The target is barstar, the barnase inhibitor, and the binder is an 88-residue minibinder.

Target sequence: MKSFIIDGNNFSNLDGFFCEIDKLLTKNLDWKTGHNFNAFNDLLRGDFGAHSYEEPILLKWINYNKSKACLGNDIILQIIEIILDCNNSGHDCKLELY

Starting binder sequence: SLNMQLKSVRKKIKAKEVEVEKAKKKLKKLLENLPDDEEADLPGSEEVALAMAAVSAAMAELQSLKRQLRHLERQERHIQKEMRKAMQ

Backbone model:
Amino acid sequence: MKSFIIDGNNFSNLDGFFCEIDKLLTKNLDWKTGHNFNAFNDLLRGDFGAHSYEEPILLKWINYNKSKACLGNDIILQIIEIILDCNNSGHDCKLELY
Amino acid sequence: SLNMQLKSVRKKIKAKEVEVEKAKKKLKKLLENLPDDEEADLPGSEEVALAMAAVSAAMAELQSLKRQLRHLERQERHIQKEMRKAMQ
């Protein structure tokens, strides 16, 4: 299973989180993603250069408590729900918090 | 019969949707109770991992049921189309 590390030390707000996701889930794109939850959900499905469409992936979120402090509980829960809802749309996206 | 299968799958989907929501609420409560201190260990990290696994498992089952429903609905449309042709 292909894995990606979300490092809470690399961002301090929601736009920063989306920038980090672009670095992890896209390769060789000459355009920027929309930096919104719908774009995030699409990137999790794959086929943006980092993993294949509907390929199972593991997200390892390190320094999670910093992310929670910087983004707040409501935003964190929304992100986690989107990650876990990818399984419901035919994607295997697993999450580990560190 | 196809009608009985459709009714059964739709009922299972509704029950699984309730299970998914219960699992999400449990996870939300666990995550809200985690300490906010950046230096604190993640207490209950095993409990959080189990709760996330429960959400993922319930959602995977829901997706499987929804795929089964789509298959049955395609069969229903095909049968209805064949019946209309036979009556014309």

All structures and binding outcomes described here are computed predictions; none has been measured in an experiment.

The first mutant carries four substitutions: L27H in the binder's first helix, E38D and L42A in the loop between its helices, and Q63R in the second helix. Leu42 lies against the target's Leu97 and Tyr98, and Gln63 against its Ser89. Leu27 only grazes Ile80 and Leu84, and Glu38 only grazes Asn65 and Lys66. The mutant is predicted to bind worse than the starting design, which remains the best design so far. The model finds no reliable placement for it, so its new contacts can't be read. One plausible cause is the loss of nonpolar surface at 27 and 42, but the four changes can't be separated.

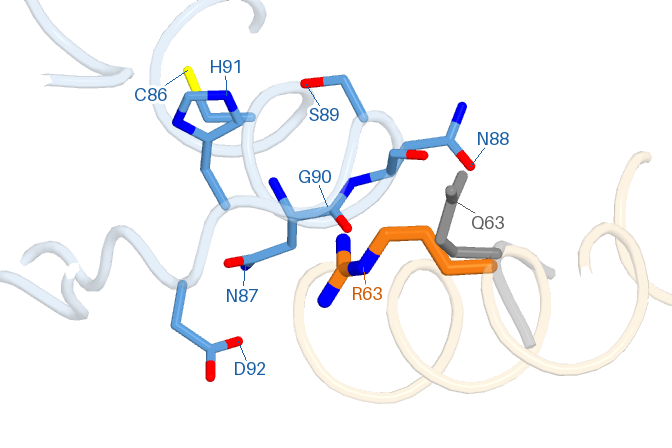
Q63R with the old side chain in gray, the new one in orange and target residues Cys86 to Asp92 in blue, the mutant being laid onto the earlier design's pose. The close-ups each come from a single predicted structure, whose polar contacts are dashed; the text counts only contacts that most of the models share.

The next mutant combines K24Y in helix 1, D36E in the loop and V48Y in helix 2. Lys24 forms a salt bridge with the target's Glu81, Asp36 forms one with its Lys68, and Val48 lightly touches Leu97. This one also ranks lower, and nothing is carried forward. Its pose is too uncertain to show what the new side chains do. D36E keeps its negative charge, whereas K24Y gives up the positive charge facing Glu81, so position 24 is a reasonable suspect, though not a proven one.

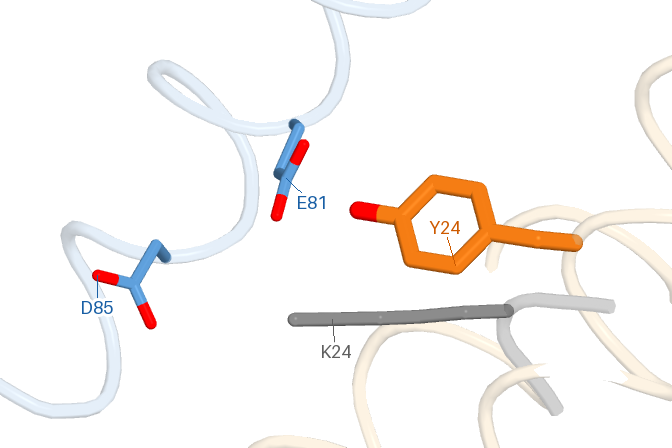
K24Y, drawn with the target's Glu81 and Asp85.

E32I is a single substitution in helix 1. Glu32 rests against the target's Leu77, a nonpolar neighbor for a charged side chain. The mutant ranks about level with the best design so far, which is kept. Ile32 still touches Leu77 and adds Asn73, but elsewhere the binder loses Asp36's salt bridge with Lys68 and Leu42's contact with Tyr98. The local gain is probably offset by those losses.

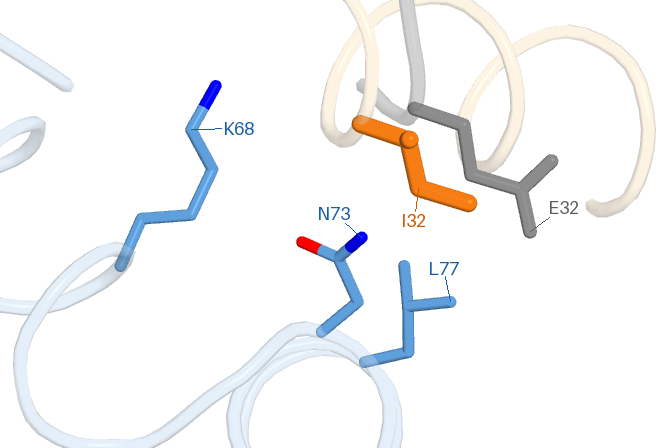
E32I, drawn with the target's Lys68, Asn73 and Leu77.

K24L, K28I and D36Q come together in the next mutant. Lys24 and Asp36 hold the salt bridges to the target's Glu81 and Lys68, while Lys28, one turn along from Lys24, lies against Leu77. The mutant is a poorer predicted binder, and the best design so far stands. No dependable pose emerges. All three substitutions remove charge, two of them from binder residues that pair with oppositely charged target residues, which may explain the drop. The contacts can't divide the blame.

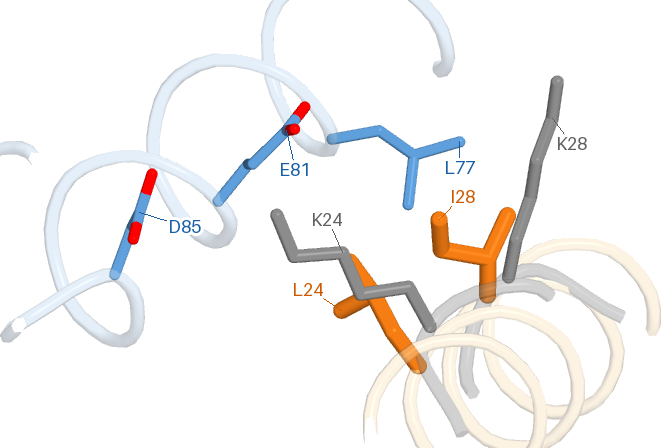
K24L and K28I, drawn with the target's Leu77, Glu81 and Asp85.

M52L changes one residue in the middle of helix 2, where Met52 sits against the target's Leu95 and Leu97. It is predicted to bind better and becomes the best design so far, so Leu52 is carried forward. Leu52 keeps both contacts and adds the target's Leu84. Elsewhere, the binder's Leu42 now reaches Tyr64 and Gln63 reaches Gly90. One nonpolar side chain replaces another here, so the likely benefit is a better fit among the target's leucines.

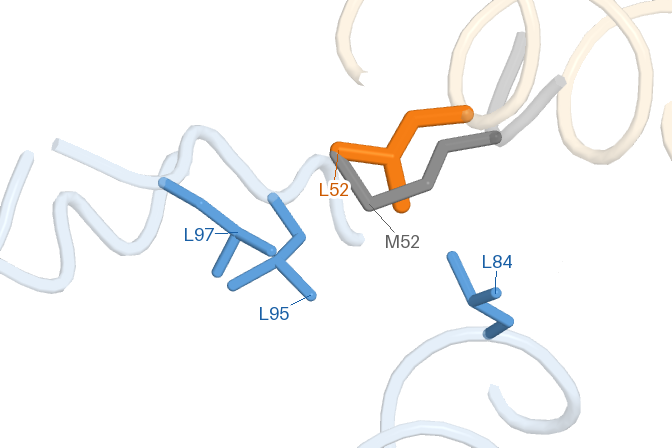
M52L, drawn with the target's Leu84, Leu95 and Leu97.

The following mutant has L31E in helix 1, E38R in the loop and L52Q in helix 2. Leu31 touches the target's Leu77 and Leu97, and its backbone hydrogen-bonds to Lys68. Glu38 lies against Lys66, and Leu52 covers Leu84, Leu95 and Leu97. This mutant ranks far lower, and none of its changes is kept. The model can't place it with confidence. Putting a charged and a polar side chain where two leucines met nonpolar surface is the likeliest problem, although E38R may contribute by placing a positive charge near Lys66.

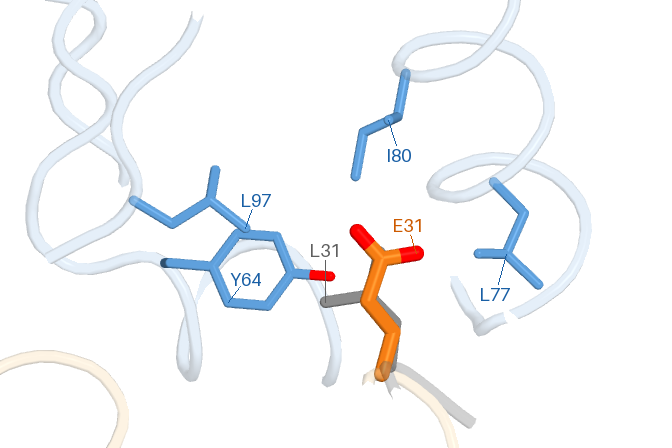
L31E laid onto the earlier design's pose, drawn with the target's Tyr64, Leu77, Ile80 and Leu97.

E38A and L42A in the loop are next combined with S56N in helix 2. Glu38 touches the target's Lys66, Leu42 nestles against Tyr64, Leu97 and Tyr98, and Ser56 has only light contact with Leu84 and Asn87. The result is a much poorer predicted binder, and the best design so far is unchanged. With no trustworthy pose, the new contacts are unknown. Alanine offers far less nonpolar surface than leucine at 42, which is a likely factor, but the trial doesn't isolate it.

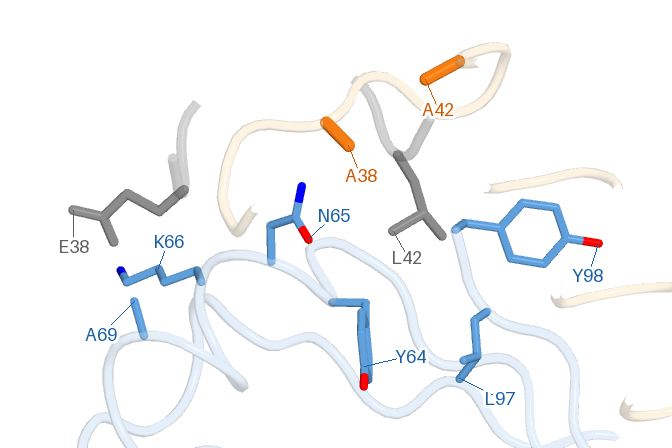
E38A and L42A laid onto the earlier design's pose, drawn with the target's Tyr64, Asn65, Lys66, Ala69, Leu97 and Tyr98.

Four substitutions make up the next mutant: K24S, D37W, L42E and S56G. Lys24 now bridges both Glu81 and Asp85 on the target, Asp37 grazes Asn65, Leu42 holds its place against Tyr64, Leu97 and Tyr98, and Ser56 makes its slight contacts with Leu84 and Asn87. Predicted binding is far worse, and the changes are dropped. Again the pose is unresolved. K24S removes a charge that faces two acids, and L42E puts a charge beside nonpolar surface; either could be responsible, or both.

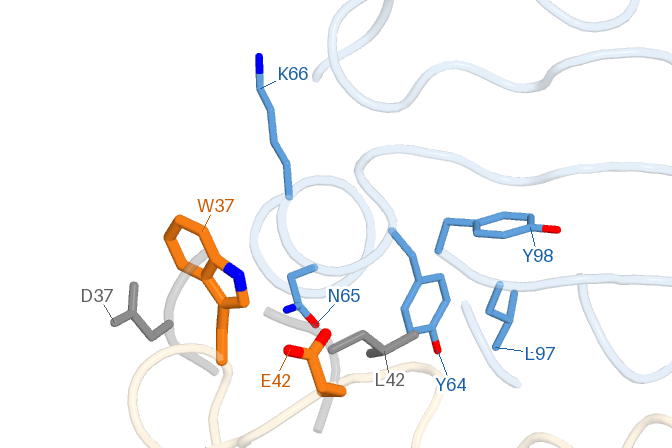
D37W and L42E, drawn with the target's Tyr64, Asn65, Lys66, Leu97 and Tyr98.

A23L, L52M and K66Y are tried together. Ala23 in helix 1 has no steady contact with the target, Leu52 covers Leu84, Leu95 and Leu97, and the binder's Lys66, in helix 2, just reaches Asn88. The mutant ranks lower, so Leu52 stays in the best design so far. Here the pose is clear: Met52 touches the same three leucines, while Leu23 and Tyr66 find no lasting partner. Contacts from the binder's Glu38, Met59 and Gln63 disappear. The loss fits the earlier preference for leucine over methionine at 52, but the other two changes may matter too.

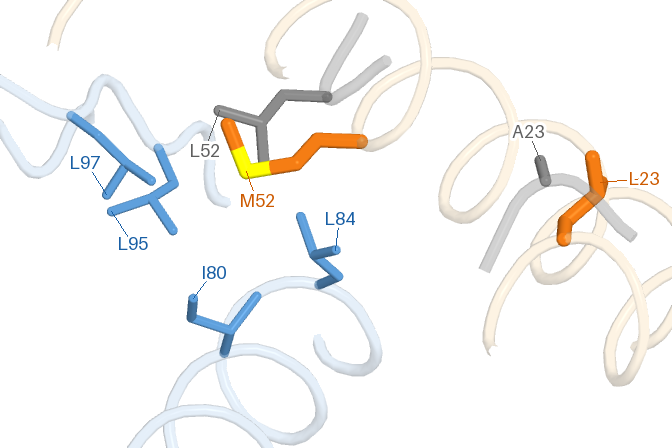
A23L and L52M, drawn with the target's Ile80, Leu84, Leu95 and Leu97.

S56N is now tested alone. Ser56 makes only those slight contacts with the target's Leu84 and Asn87. The mutant comes out about even with the best design so far, which is retained. Asn56 touches Lys94, and its side chain hydrogen-bonds to the backbone of Leu95. Meanwhile Lys24 swaps its salt bridges with Glu81 and Asp85 for contact with Leu84 and a hydrogen bond to that residue's backbone, and Lys28 leaves Leu77. The gains and losses seem to balance. Since asparagine is tolerated alone, it is unlikely to explain the large drop seen with E38A and L42A by itself.

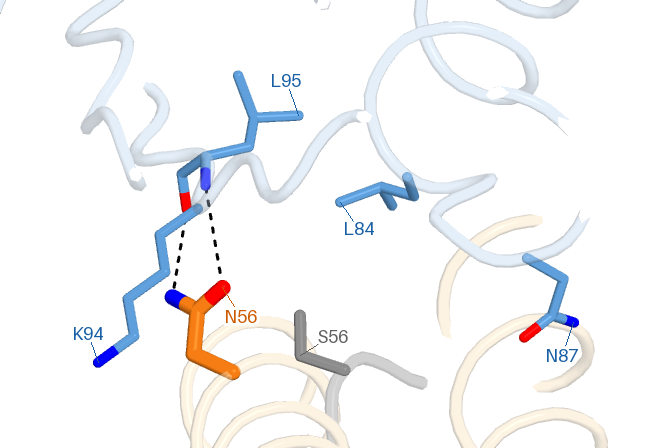
S56N, drawn with the target's Leu84, Asn87, Lys94 and Leu95.

D36Y, another single substitution, replaces the loop aspartate that forms a salt bridge with the target's Lys68. It changes the predicted ranking little, and Asp36 is kept. Tyr36 lies against Ala69 instead. The binder also loses Glu38's contact with Lys66 and the backbone hydrogen bond from Ala40 to Asn65. Nonpolar contact through the aromatic ring may make up for the lost charge pair, so the salt bridge looks useful but not essential.

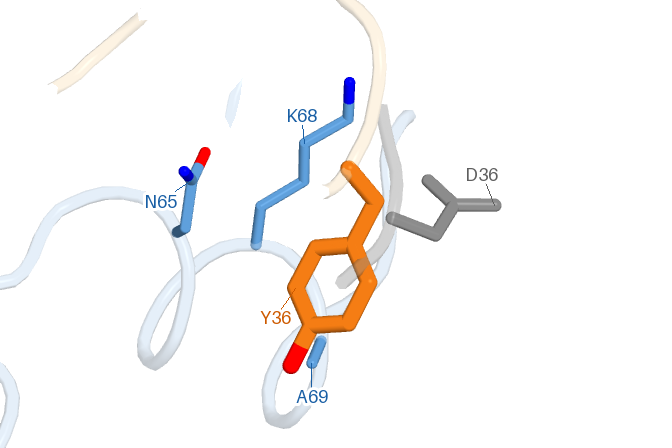
D36Y, drawn with the target's Asn65, Lys68 and Ala69.

The next mutant joins K28R in helix 1 to S56N, M59V and K66F in helix 2. Lys28 rests on the target's Leu77, Ser56 lightly touches Leu84 and Asn87, Met59 meets Leu84, Asp85 and Asn87, and the binder's Lys66 grazes Asn88. This is a better predicted binder, and all four substitutions enter the best design so far. Arg28 forms a salt bridge with Glu81, Asn56 makes the same bonds as it does alone, Val59 moves to Cys86, and Phe66 only skims Cys86 and Asn87. The new charge pair at 28 may help, but no single change can claim the gain.

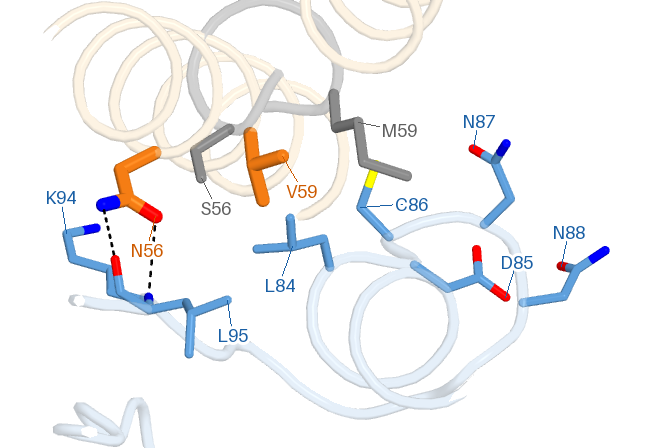
S56N and M59V, drawn with the target's Leu84 to Asn88, Lys94 and Leu95.

P35W, E38Y and A40N all fall in the loop. Pro35 barely meets the target's Lys68, Glu38 touches Lys66 and Ala69, and Ala40 has slight contact with Asn65. The mutant ranks lower, and the loop stays as it was. Trp35 does gain contact with Lys68, Ala69 and Asn73, but Tyr38 and Asn40 hold nothing steadily. Leu34's backbone hydrogen bond and Asp36's salt bridge, both to Lys68, are lost. The bulky tryptophan may disturb its neighbors, at a cost greater than its own contacts repay.

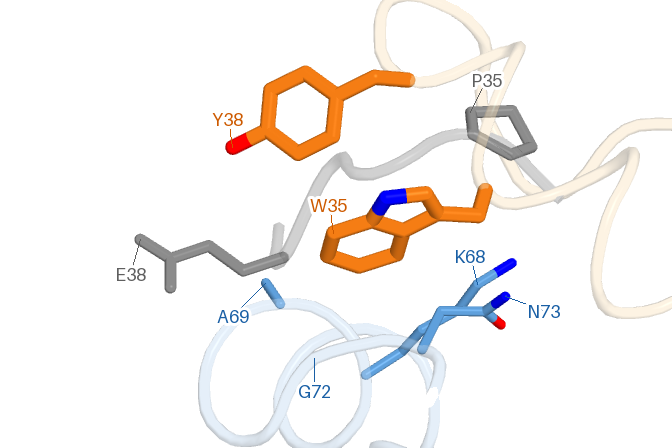
P35W and E38Y, with the old binder laid onto the new pose, drawn with the target's Lys68, Ala69, Gly72 and Asn73.

V55A and Q63R in helix 2 are paired with A86P near the binder's end. Val55 sits on the target's Leu84, Gln63 has weak contact with Cys86, His91 and Asp92, and Ala86 touches nothing steadily. The mutant is predicted to bind better, and all three changes are carried forward. Arg63 forms a salt bridge with Asp92, and its side chain hydrogen-bonds to the backbones of Ile83, Asp85 and Cys93. Ala55 keeps only a light touch on Leu84, and Pro86 makes no steady contact. Arginine's positive charge suits Asp92, making Q63R the likeliest contributor, though it isn't isolated. The same substitution was in the very first mutant, so that failure needn't be blamed on it.

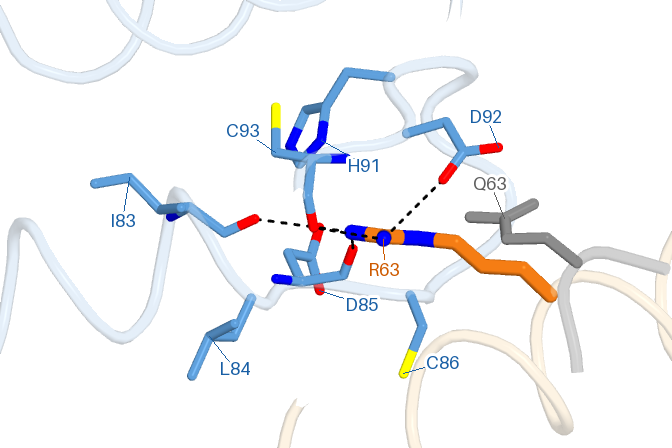
Q63R, drawn with the target's Ile83, Leu84, Asp85, Cys86, His91, Asp92 and Cys93.

Next come E32D in helix 1, L34Y at the start of the loop and L52Y in helix 2. Glu32 touches the target's Leu77, Leu34 hydrogen-bonds to Lys68 through its backbone, and Leu52 lies over Leu95, Glu96 and Leu97. The mutant falls far below the best design so far, which stands. The model gives no firm pose. Tyrosine is larger than leucine and carries a polar hydroxyl, so it may fit poorly at 52, but the other two changes can't be cleared.

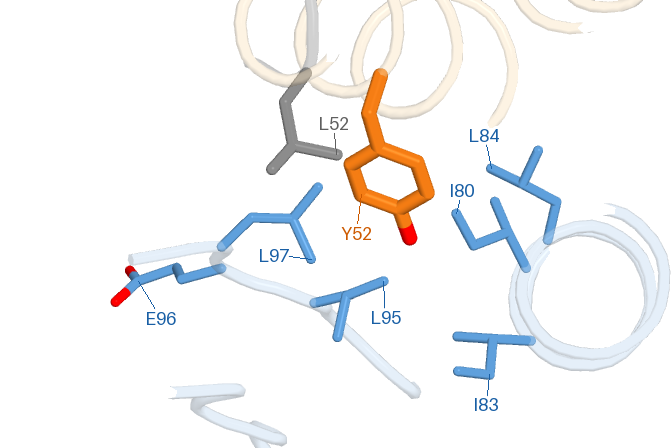
L52Y, drawn with the target's Ile80, Ile83, Leu84, Leu95, Glu96 and Leu97.

P35A in the loop is combined with N56H and R67L in helix 2. Pro35 brushes the target's Lys68, Asn56 touches Lys94 and hydrogen-bonds to the backbone of Leu95, and Arg67 forms a salt bridge with Asp92. Predicted binding is worse, and none of the three is adopted. His56 keeps the hydrogen bond and touches both Lys94 and Leu95, and Ala35 has only faint contacts. Leu67 has no steady contact at all, so the lost charge pair with Asp92 is the most visible cost.

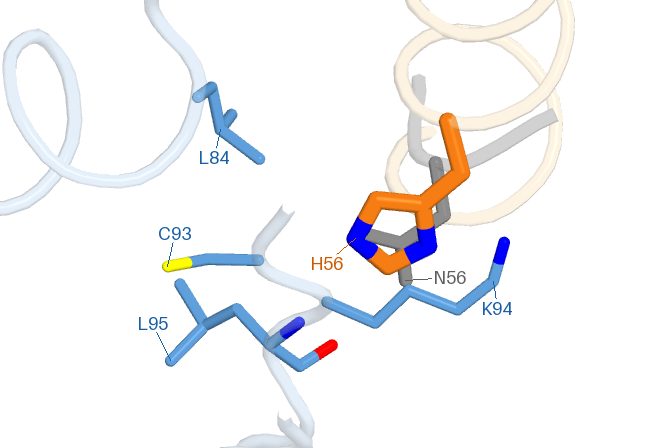
N56H, drawn with the target's Leu84, Cys93, Lys94 and Leu95.

D41T, L42P and P43A rewrite three neighboring loop residues. Asp41 makes a backbone hydrogen bond to the target's Asn65, Leu42 covers Tyr64, Leu97 and Tyr98, and Pro43 grazes Asn65. The mutant ranks higher, and all three substitutions join the best design so far. Thr41 has only light contacts with Asn65 and Tyr98. Pro42 still covers Tyr64 and Leu97, while Ala43 takes up the contact with Tyr98. The nonpolar cover is thus shared between two residues, which may be why losing leucine is tolerated here. The contacts alone don't fully explain the gain.

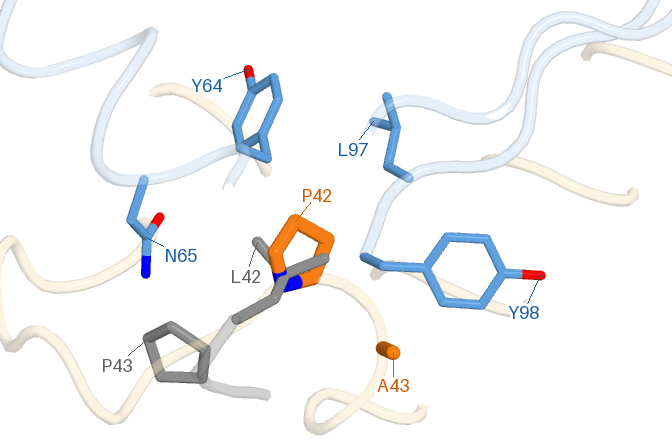
L42P and P43A, drawn with the target's Tyr64, Asn65, Leu97 and Tyr98.

E17Q is a single substitution in helix 1, where Glu17 just reaches the target's Asn87. The mutant is predicted to bind about equally well, and Glu17 stays. Gln17 does form a hydrogen bond with Asn87, but one polar contact there seems to add little.

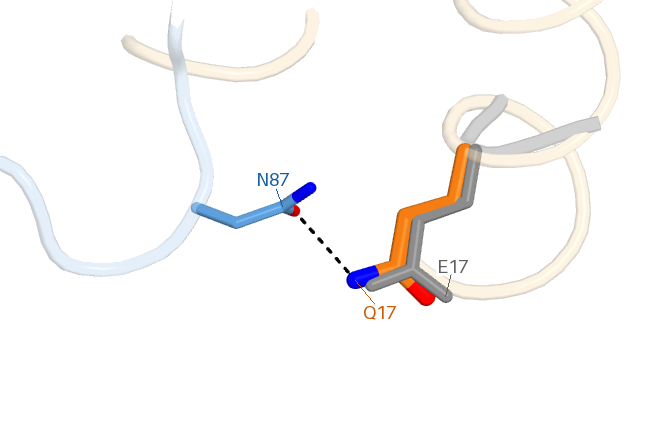
E17Q, drawn with the target's Asn87.

The overall best is therefore the mutant that brought in D41T, L42P and P43A, on top of the changes kept before it. It ranks far higher than the starting design, and its interface is modelled with confidence.

Final binder sequence: SLNMQLKSVRKKIKAKEVEVEKAKKKLRKLLENLPDDEEATPAGSEEVALALAAANAAVAELRSLFRQLRHLERQERHIQKEMRKPMQ

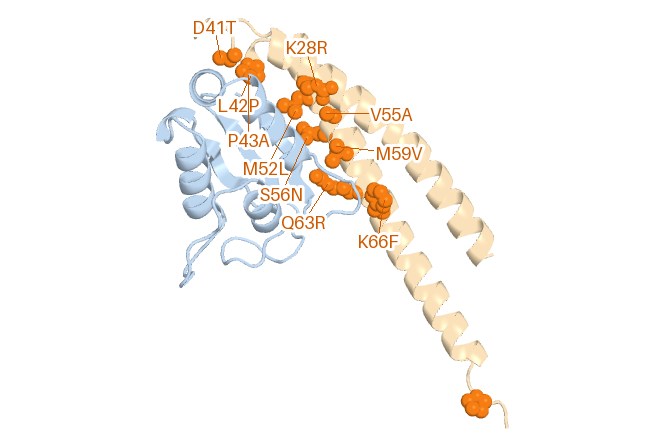
The whole final complex, with the target in pale blue, the binder in pale orange and the side chains that differ from the start as orange spheres.

For this target, the predictions favor a nonpolar center with charges placed around it. Position 52 has the clearest evidence: leucine beats methionine in a direct comparison, and glutamine and tyrosine appear only in mutants that do much worse. Leu31 also belongs against nonpolar surface, by Tyr64, Leu77 and Leu97, and the one mutant with glutamate there fails badly. Around 42 and 43, the target's Tyr64, Leu97 and Tyr98 want nonpolar cover. Proline followed by alanine serves in the final design, while alanine or glutamate at 42 appears only in losing combinations.

The target's acidic residues call for positive side chains. Lys24 faces Glu81, and every mutant that replaces it ranks lower, always with other changes present. Arg63 and Arg67 both pair with Asp92; the first arrives in a winning combination, and the second is lost in a losing one. Arg28 also arrives with a gain, though in the final design it mainly touches Leu77.

Other positions are more forgiving. Asp36 can pair with Lys68, yet tyrosine does about as well. Asn56 bonds to the backbone of Leu95 but brings no clear gain alone, and E32I and E17Q are close to neutral. In the loop, the backbones of Leu34, Asp37 and Ala40 hydrogen-bond to Lys68 or Asn65, so it seems wise to avoid bulky changes that might shift them. Above all, avoid putting polar or charged groups against the target's leucines, or giving up the positive charges that face its acids.